Tuning a minibinder against SecB

The starting design was a 74-residue minibinder that laid its third strand alongside a strand of the target, the protein-export protein SecB from Commensalibacter. The binder's helix rested beside this pairing, covering a largely hydrophobic surface.

Target sequence: MSNKQHEEKTFFLPIIPVKDLVTNIEYIRELNVKIFNTPKVFLKVSPKSDITVTVNVNAQQIEKDYPQFEIIVILNCTSQKQLEDDDEPTSIFEIDLQYGAVVTLPTLKAANIEELLMIHAPELLFPEIRNIILNISRTSNLPSILLQPIDFAELWKEKKSTLKNKD

Starting binder: NVEIEEKEVSVEHEGKIYKVPLRFKSKQNPDGTKDYIFTFEYPPGFPEKLLKYILEDAIELLREFMEEQERKAQ

This is the structural model for those sequences.
Amino acid sequence: MSNKQHEEKTFFLPIIPVKDLVTNIEYIRELNVKIFNTPKVFLKVSPKSDITVTVNVNAQQIEKDYPQFEIIVILNCTSQKQLEDDDEPTSIFEIDLQYGAVVTLPTLKAANIEELLMIHAPELLFPEIRNIILNISRTSNLPSILLQPIDFAELWKEKKSTLKNKD
Amino acid sequence: NVEIEEKEVSVEHEGKIYKVPLRFKSKQNPDGTKDYIFTFEYPPGFPEKLLKYILEDAIELLREFMEEQERKAQ
Repeated sequence: MSNKQHEEKTFFLPIIPVKDLVTNIEYIRELNVKIFNTPKVFLKVSPKSDITVTVNVNAQQIEKDYPQFEIIVILNCTSQKQLEDDDEPTSIFEIDLQYGAVVTLPTLKAANIEELLMIHAPELLFPEIRNIILNISRTSNLPSILLQPIDFAELWKEKKSTLKNKD
Repeated sequence: NVEIEEKEVSVEHEGKIYKVPLRFKSKQNPDGTKDYIFTFEYPPGFPEKLLKYILEDAIELLREFMEEQERKAQ
């Protein structure tokens, strides 16, 4: 007997359209800029420096049972270069940025809340984060830093994999 | 070997003045080079649309601090 009982009432949580995601408020939660080894670092300018960027995203509900969340993008950007006469790389700069936003969703009961908070909100915030980093580098006589695109979907996928490692 | 300077950036928006505290720090290294640190904390109630203008002012103040510290070292 392959005929299964028809499940006529399957309740799916709604999908909140990504285009409806807007921020109520954006802010720098923390910014720390370190410029190392001046003026030596400026005198031995090389077109080749290594820039390392790490990014993490945190999301936290601000008030219980209310669909308002704080999203923090945590970015660390460091640079070093190997000078010919030195045994170890010379640090150039480090930028620590925590860039936050508050978003309010229409409901707590949607299928895509985690994706909105951990992928789409960071994507919405990233152009301004890029501008902040660029402005810091241009104003500080550092080489201009233009952040590469970040794949927030992959970042969230990896974070979920780590959090759901249960056996 | 550590110099600390605290400054404040003010902006007026819709009749209210918002003040953003800034901290600049320099540390001299044994080889005569200096490290510079700039810290910004978001004040409560600050209008986010003004953030980029405050940041631009703060970064220019950082540049001025660095130039002053280099001048003092001569």

Every structure and outcome here was computed, and none was measured. Each round edited the parent, meaning the best design so far, and edits were carried forward only when the variant beat it.

Round 1 tried Y42L, in the loop after the binder's third strand, where tyrosine leaned on target Y27. The sequence containing Y42L was predicted to bind about as tightly as the parent. Leucine gave up the Y27 contact while its backbone hydrogen-bonded to target I28, perhaps an even trade.

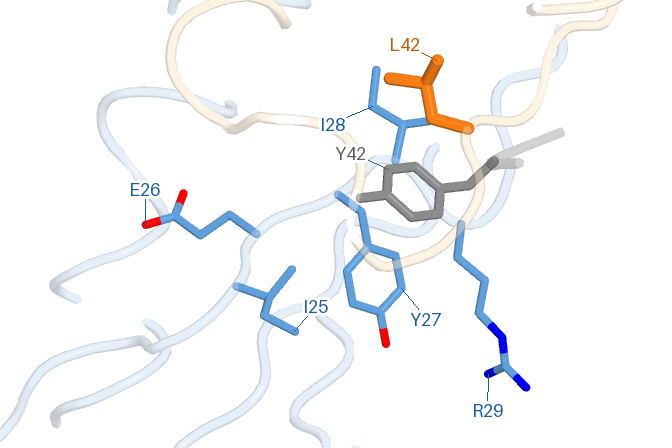
Y42L beside target I25 to R29, with the old side chain in gray, the new one in orange and target residues in blue. Throughout, dashed lines are the polar contacts of just the one model drawn; a bond that most other predictions lack is treated as absent in the text.

Round 2 made Y42F, removing only the hydroxyl from that tyrosine. In the prediction, this left the binder holding on far more tightly, and the variant became the parent. The ring now lay against target I28 and L31. Phenylalanine probably suits this greasy patch because it offers more surface than leucine without a polar group to bury.

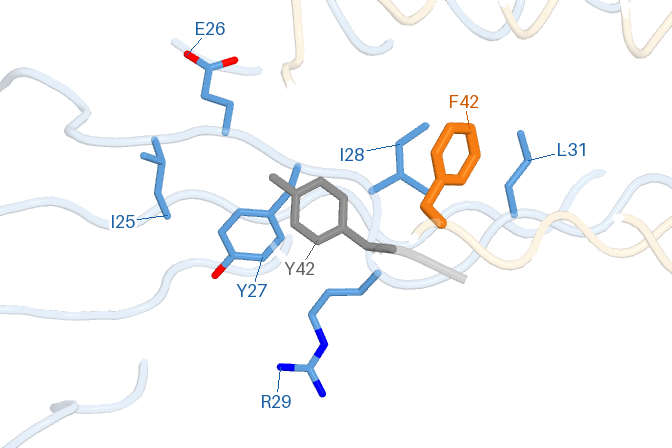
Y42F with target Y27, I28 and L31.

Round 3 combined T33L+K34S+D35T at the start of the pairing strand. Binder T33 had touched target N37, T38 and K40, the binder's K34 backbone had bonded to N37 and T38, and binder D35 had met target F36 and N37. Compared with the parent, the variant showed a large loss of predicted affinity. It could not be placed reliably on the target, so no contacts explain which edit mattered.

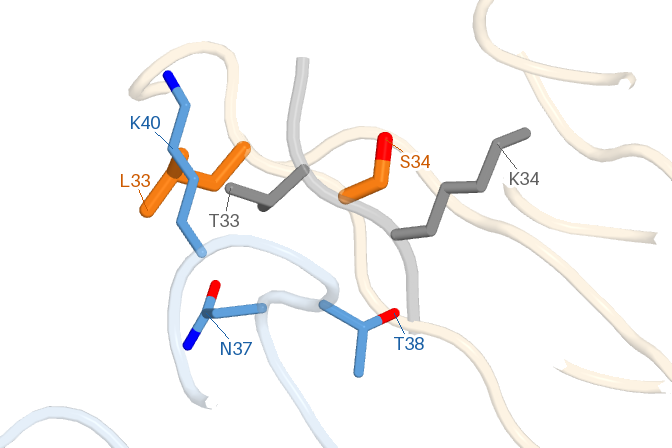
T33L+K34S near target N37, T38 and K40.

Round 4 tested K34L, where lysine held target N37 and T38 through its backbone. The variant was computed to be about equivalent to the parent. Leucine kept the same bonds, suggesting that the side chain mattered little.

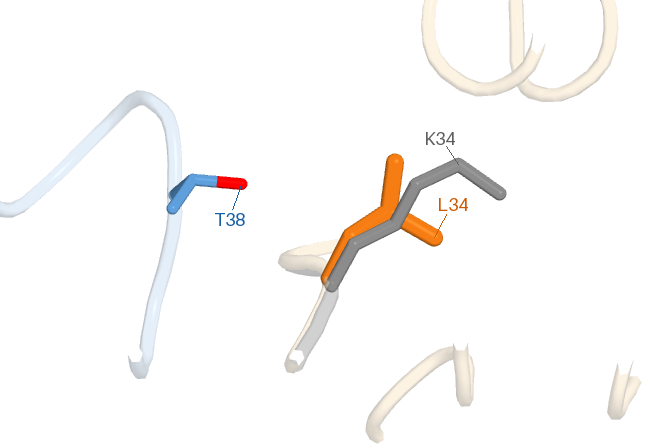
K34L next to target T38.

Round 5 made D35A, trimming an aspartate that rested on target F36 and hydrogen-bonded to the backbone of target N37. This sequence was predicted to bind far more loosely, and no dependable binding arrangement emerged. The aspartate probably anchors this end of the strand, and its loss could be enough to account for round 3.

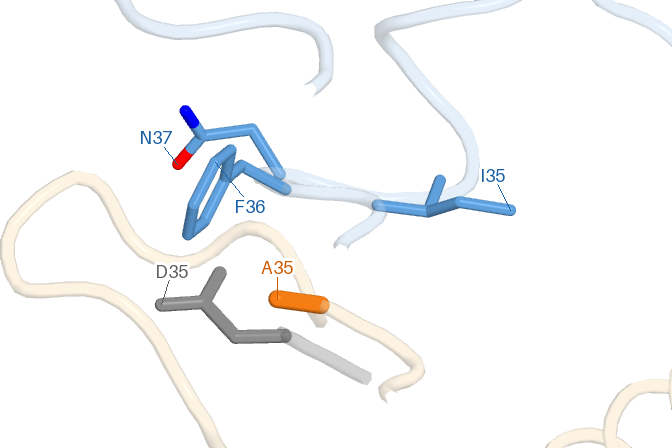
D35A laid onto the parent's pose, with target I35, F36 and N37.

Round 6 brought Y36N+G45L+E48A. Binder Y36 had paired with target I35 and touched T38, binder G45 had no steady partner, and binder E48 sat near the target's acidic E26 and E128. The edits were expected to tighten binding, and all three joined the parent.

Asparagine added hydrogen bonds to target I35 and T38, and leucine reached target I25 and Y27. Alanine settled among target E26, Y27, I28 and Y99, while the backbones of binder A48 and F46 bonded to target E26 and I28, respectively. Relief of charge repulsion and extra hydrophobic contact may both have helped, but the edits' shares cannot be separated.

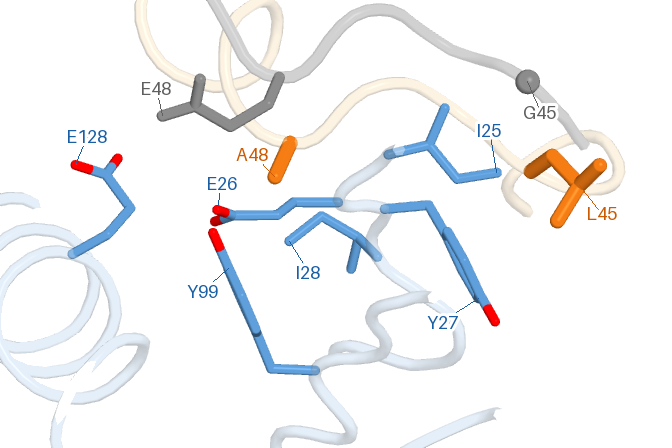
G45L+E48A among target I25 to I28, Y99 and E128.

Round 7 tried N36S+A48V+L51F. Binder N36 had bonded to target I35 and T38, binder A48 to target E26, and binder L51 lay against target L31 and I132. Relative to the parent, predicted affinity fell. Serine kept only the backbone pairing, and the backbone bonds to target E26 and I28 disappeared, although phenylalanine reached target I28 and I136. Added bulk may have shifted the helix, with no single edit clearly responsible.

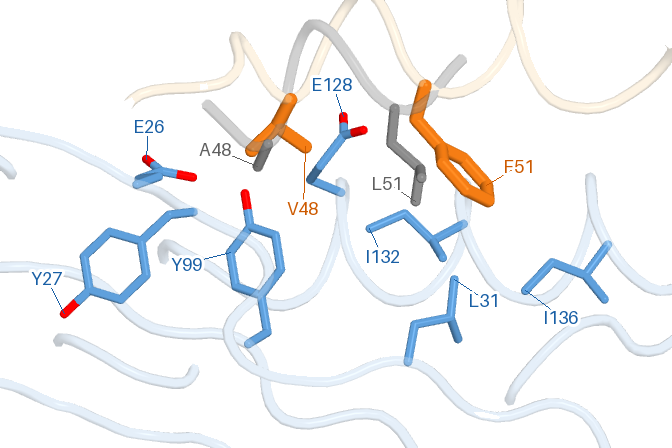
A48V+L51F with target E26, Y27, L31, Y99, E128, I132 and I136.

Round 8 made F38L in the middle of the pairing strand, where the ring touched target V33 and I35. The variant was modelled as a stronger binder and became the parent. Leucine kept only the backbone pairing with V33, but binder I59 and L62 now reached target V33 and I35, respectively. The smaller side chain seems to have let the helix close in.

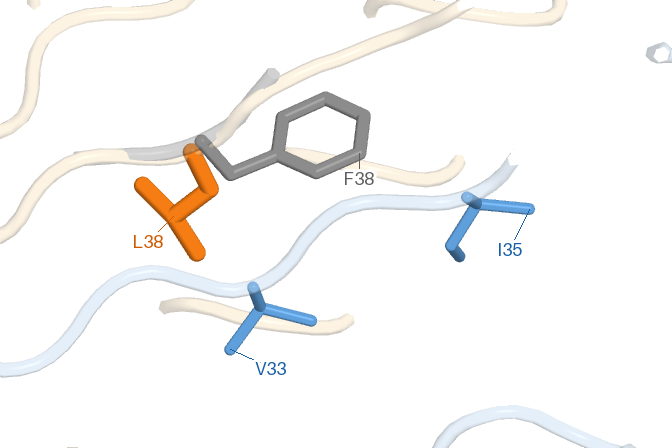
F38L beside target V33 and I35.

Round 9 tested E56Y, at a helix position that just grazed target T139. The sequence was predicted to bind with essentially unchanged tightness. Tyrosine also only brushed T139, so this position probably lies too far out to contribute much.

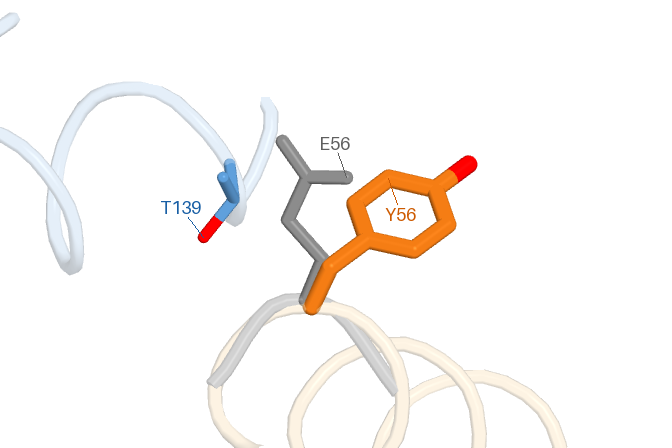
E56Y near target T139.

Round 10 made L38Y, replacing the leucine whose backbone paired with target V33. The edit left the binder with a looser predicted hold. Tyrosine touched V33 and hydrogen-bonded to target S140, but binder I59 and L62 lost their contacts with target V33 and I35. As with phenylalanine, a ring here apparently kept the helix away.

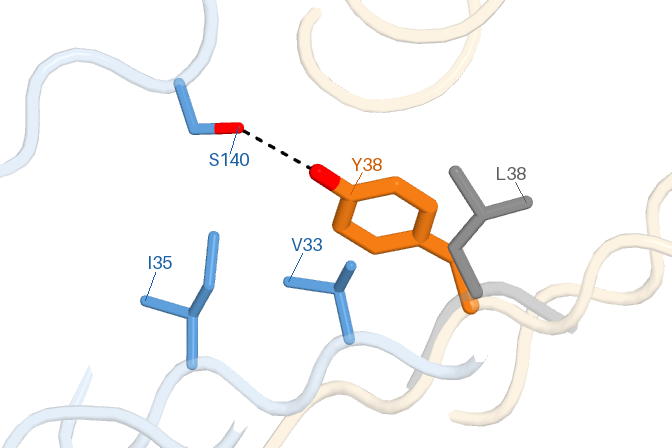
L38Y with target V33, I35 and S140.

Round 11 combined L38F+F40V+A48G. Binder L38 had paired with target V33, binder F40 covered target L31, and binder A48 nestled among target E26, Y27, I28 and Y99. Against the parent, computed affinity dropped steeply. All three positions kept their backbone bonds, but valine and glycine lost their predecessors' packing, and the helix withdrew from target V33 and I35. Undoing round 8 probably added to the cost of those gaps.

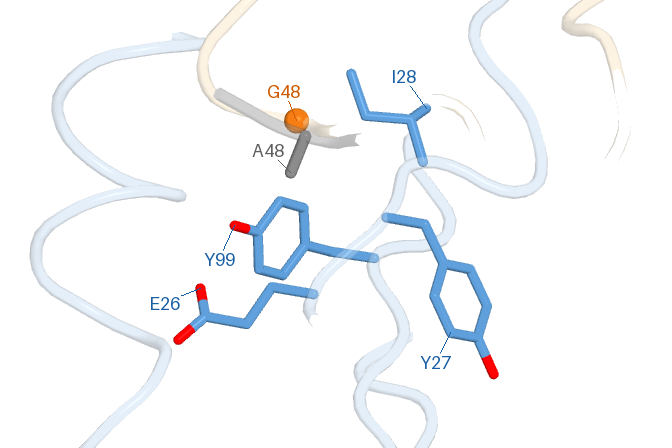
A48G among target E26, Y27, I28 and Y99.

Round 12 tried K34Q+I37V+A48V. The lysine had made backbone bonds to target N37 and T38, the isoleucine touched the target's own K34, and the alanine bonded to target E26. The variant was predicted to be roughly the parent's equal. Glutamine and binder V37 preserved the old contacts. Binder V48 reached target E128, while backbone bonds to target E26 and I28 were lost, hinting that A48V alone did not explain round 7.

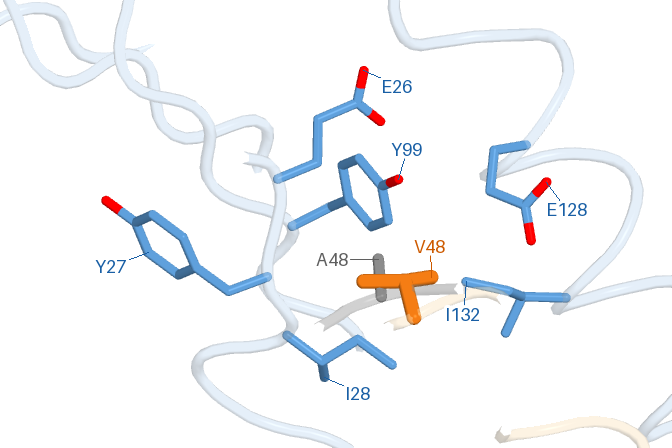
A48V with target E26 to I28, Y99, E128 and I132.

Round 13 made K34H, again changing the lysine that bonded to target N37 and T38. This sequence was computed to bind about as tightly as the parent. The bonds survived, as they had with leucine and glutamine, consistent with a position that works through its backbone.

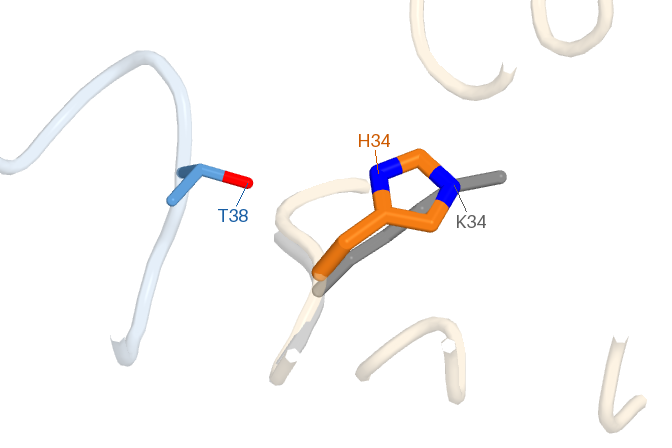
K34H next to target T38.

Round 14 tested N36I, where asparagine hydrogen-bonded to target I35 and T38. The edit left predicted binding about where it was. Isoleucine kept the backbone pairing and leaned on T38, perhaps offsetting the lost side-chain bonds. The helix also lost touch with target V33 and I35, and the contacts do not explain why that cost so little.

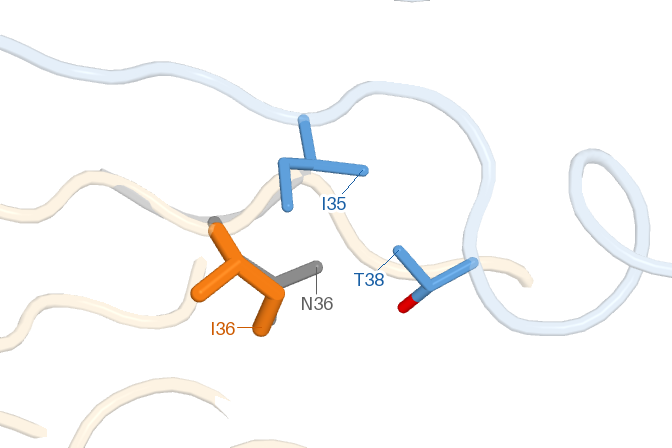
N36I beside target I35 and T38.

Round 15 made R63Q on the helix, where arginine hydrogen-bonded to the backbone of target T139. Compared with the parent, the variant showed no real change in modelled affinity. Glutamine made the same bond, so the positive charge appears dispensable.

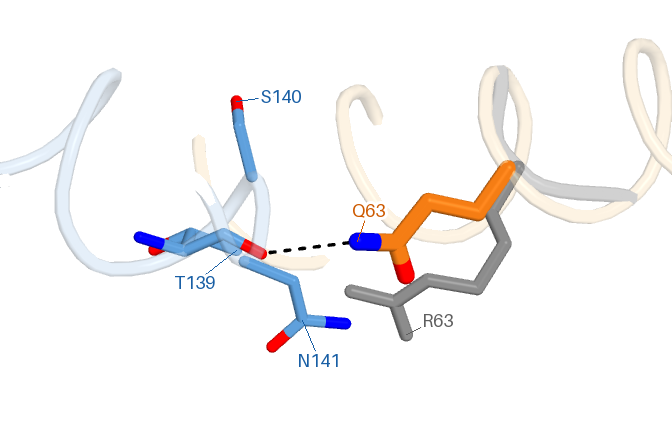
R63Q near target T139, S140 and N141.

Round 16 combined T39L+F42V+L45Y. Binder T39 had hydrogen-bonded to target N32, binder F42 covered target I28 and L31, and binder L45 touched target I25 and Y27. The variant was a far weaker binder in the prediction. Leucine touched N32 without bonding, valine fell short of L31, and tyrosine lost I25. Round 2 makes the missing ring a plausible cause, though it was not isolated here.

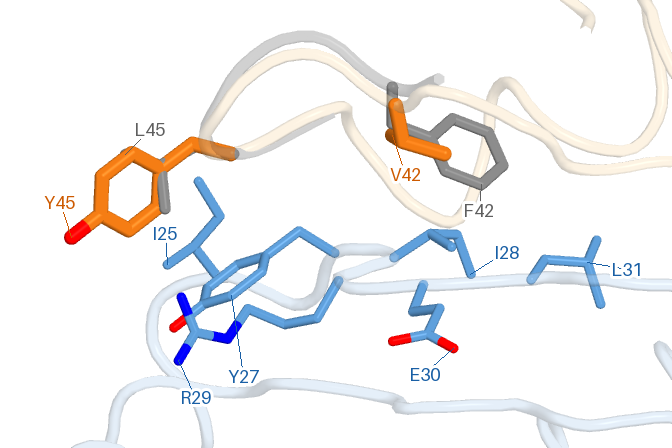
F42V+L45Y with target I25 and Y27 to L31.

Round 17 tried N36Y+F40I+A48E. The asparagine had bonded to target I35 and T38, the phenylalanine lay on target L31, and the alanine sat against target E26 to I28 and Y99. This sequence was expected to bind more loosely than the parent. Tyrosine traded side-chain bonds for contact with T38, isoleucine still met L31, and glutamate put negative charge back beside target E26 and E128. Repulsion is a likely contributor, though the other edits may share the cost.

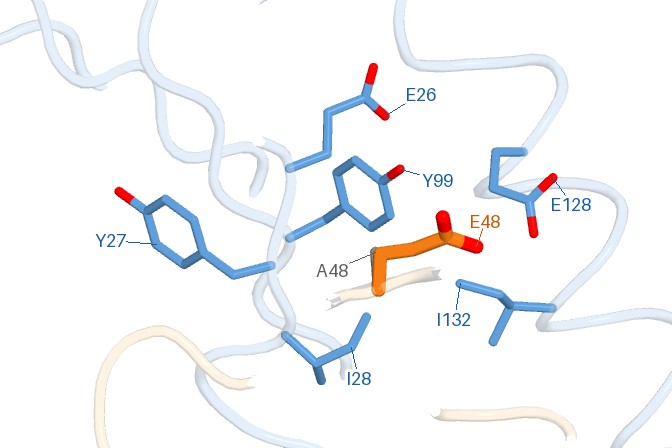
A48E among target E26 to I28, Y99, E128 and I132.

The best design was the parent from round 8, carrying Y36N+F38L+Y42F+G45L+E48A. It was predicted to bind far more tightly than the start, with a confidently modelled interface.

Final binder: NVEIEEKEVSVEHEGKIYKVPLRFKSKQNPDGTKDNILTFEFPPLFPAKLLKYILEDAIELLREFMEEQERKAQ

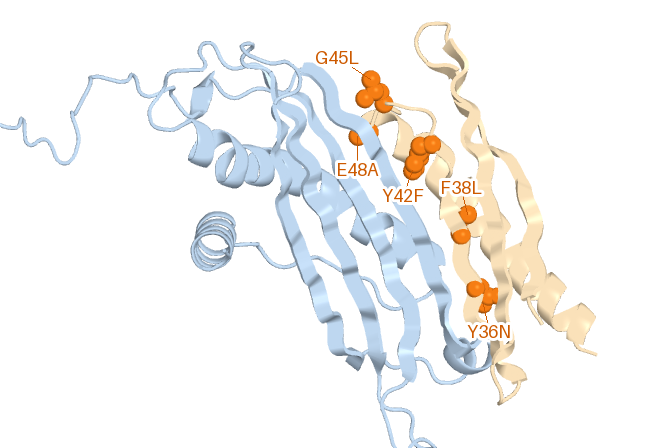
The final complex, with the target in pale blue, the binder in pale orange and side chains that differ from the start as orange spheres.

The predictions favor a binder whose strand, from positions 34 to 40, pairs with the target's backbone from L31 to T38. On the binder, they favor aspartate at 35 as an anchor, phenylalanine at 42 to cover target I28 and L31, and leucine at 38, apparently to leave room for the hydrophobic face of the helix. Evidence from combined edits also supports keeping binder T39, F40, L45 and L51, with a small nonpolar side chain at 48. Binder positions 34, 36, 56 and 63 tolerated the single edits tried. The things to avoid are losing the aspartate at 35, a ring at 38, tyrosine or a smaller aliphatic side chain at 42 and, less certainly, glycine or a negative charge at 48.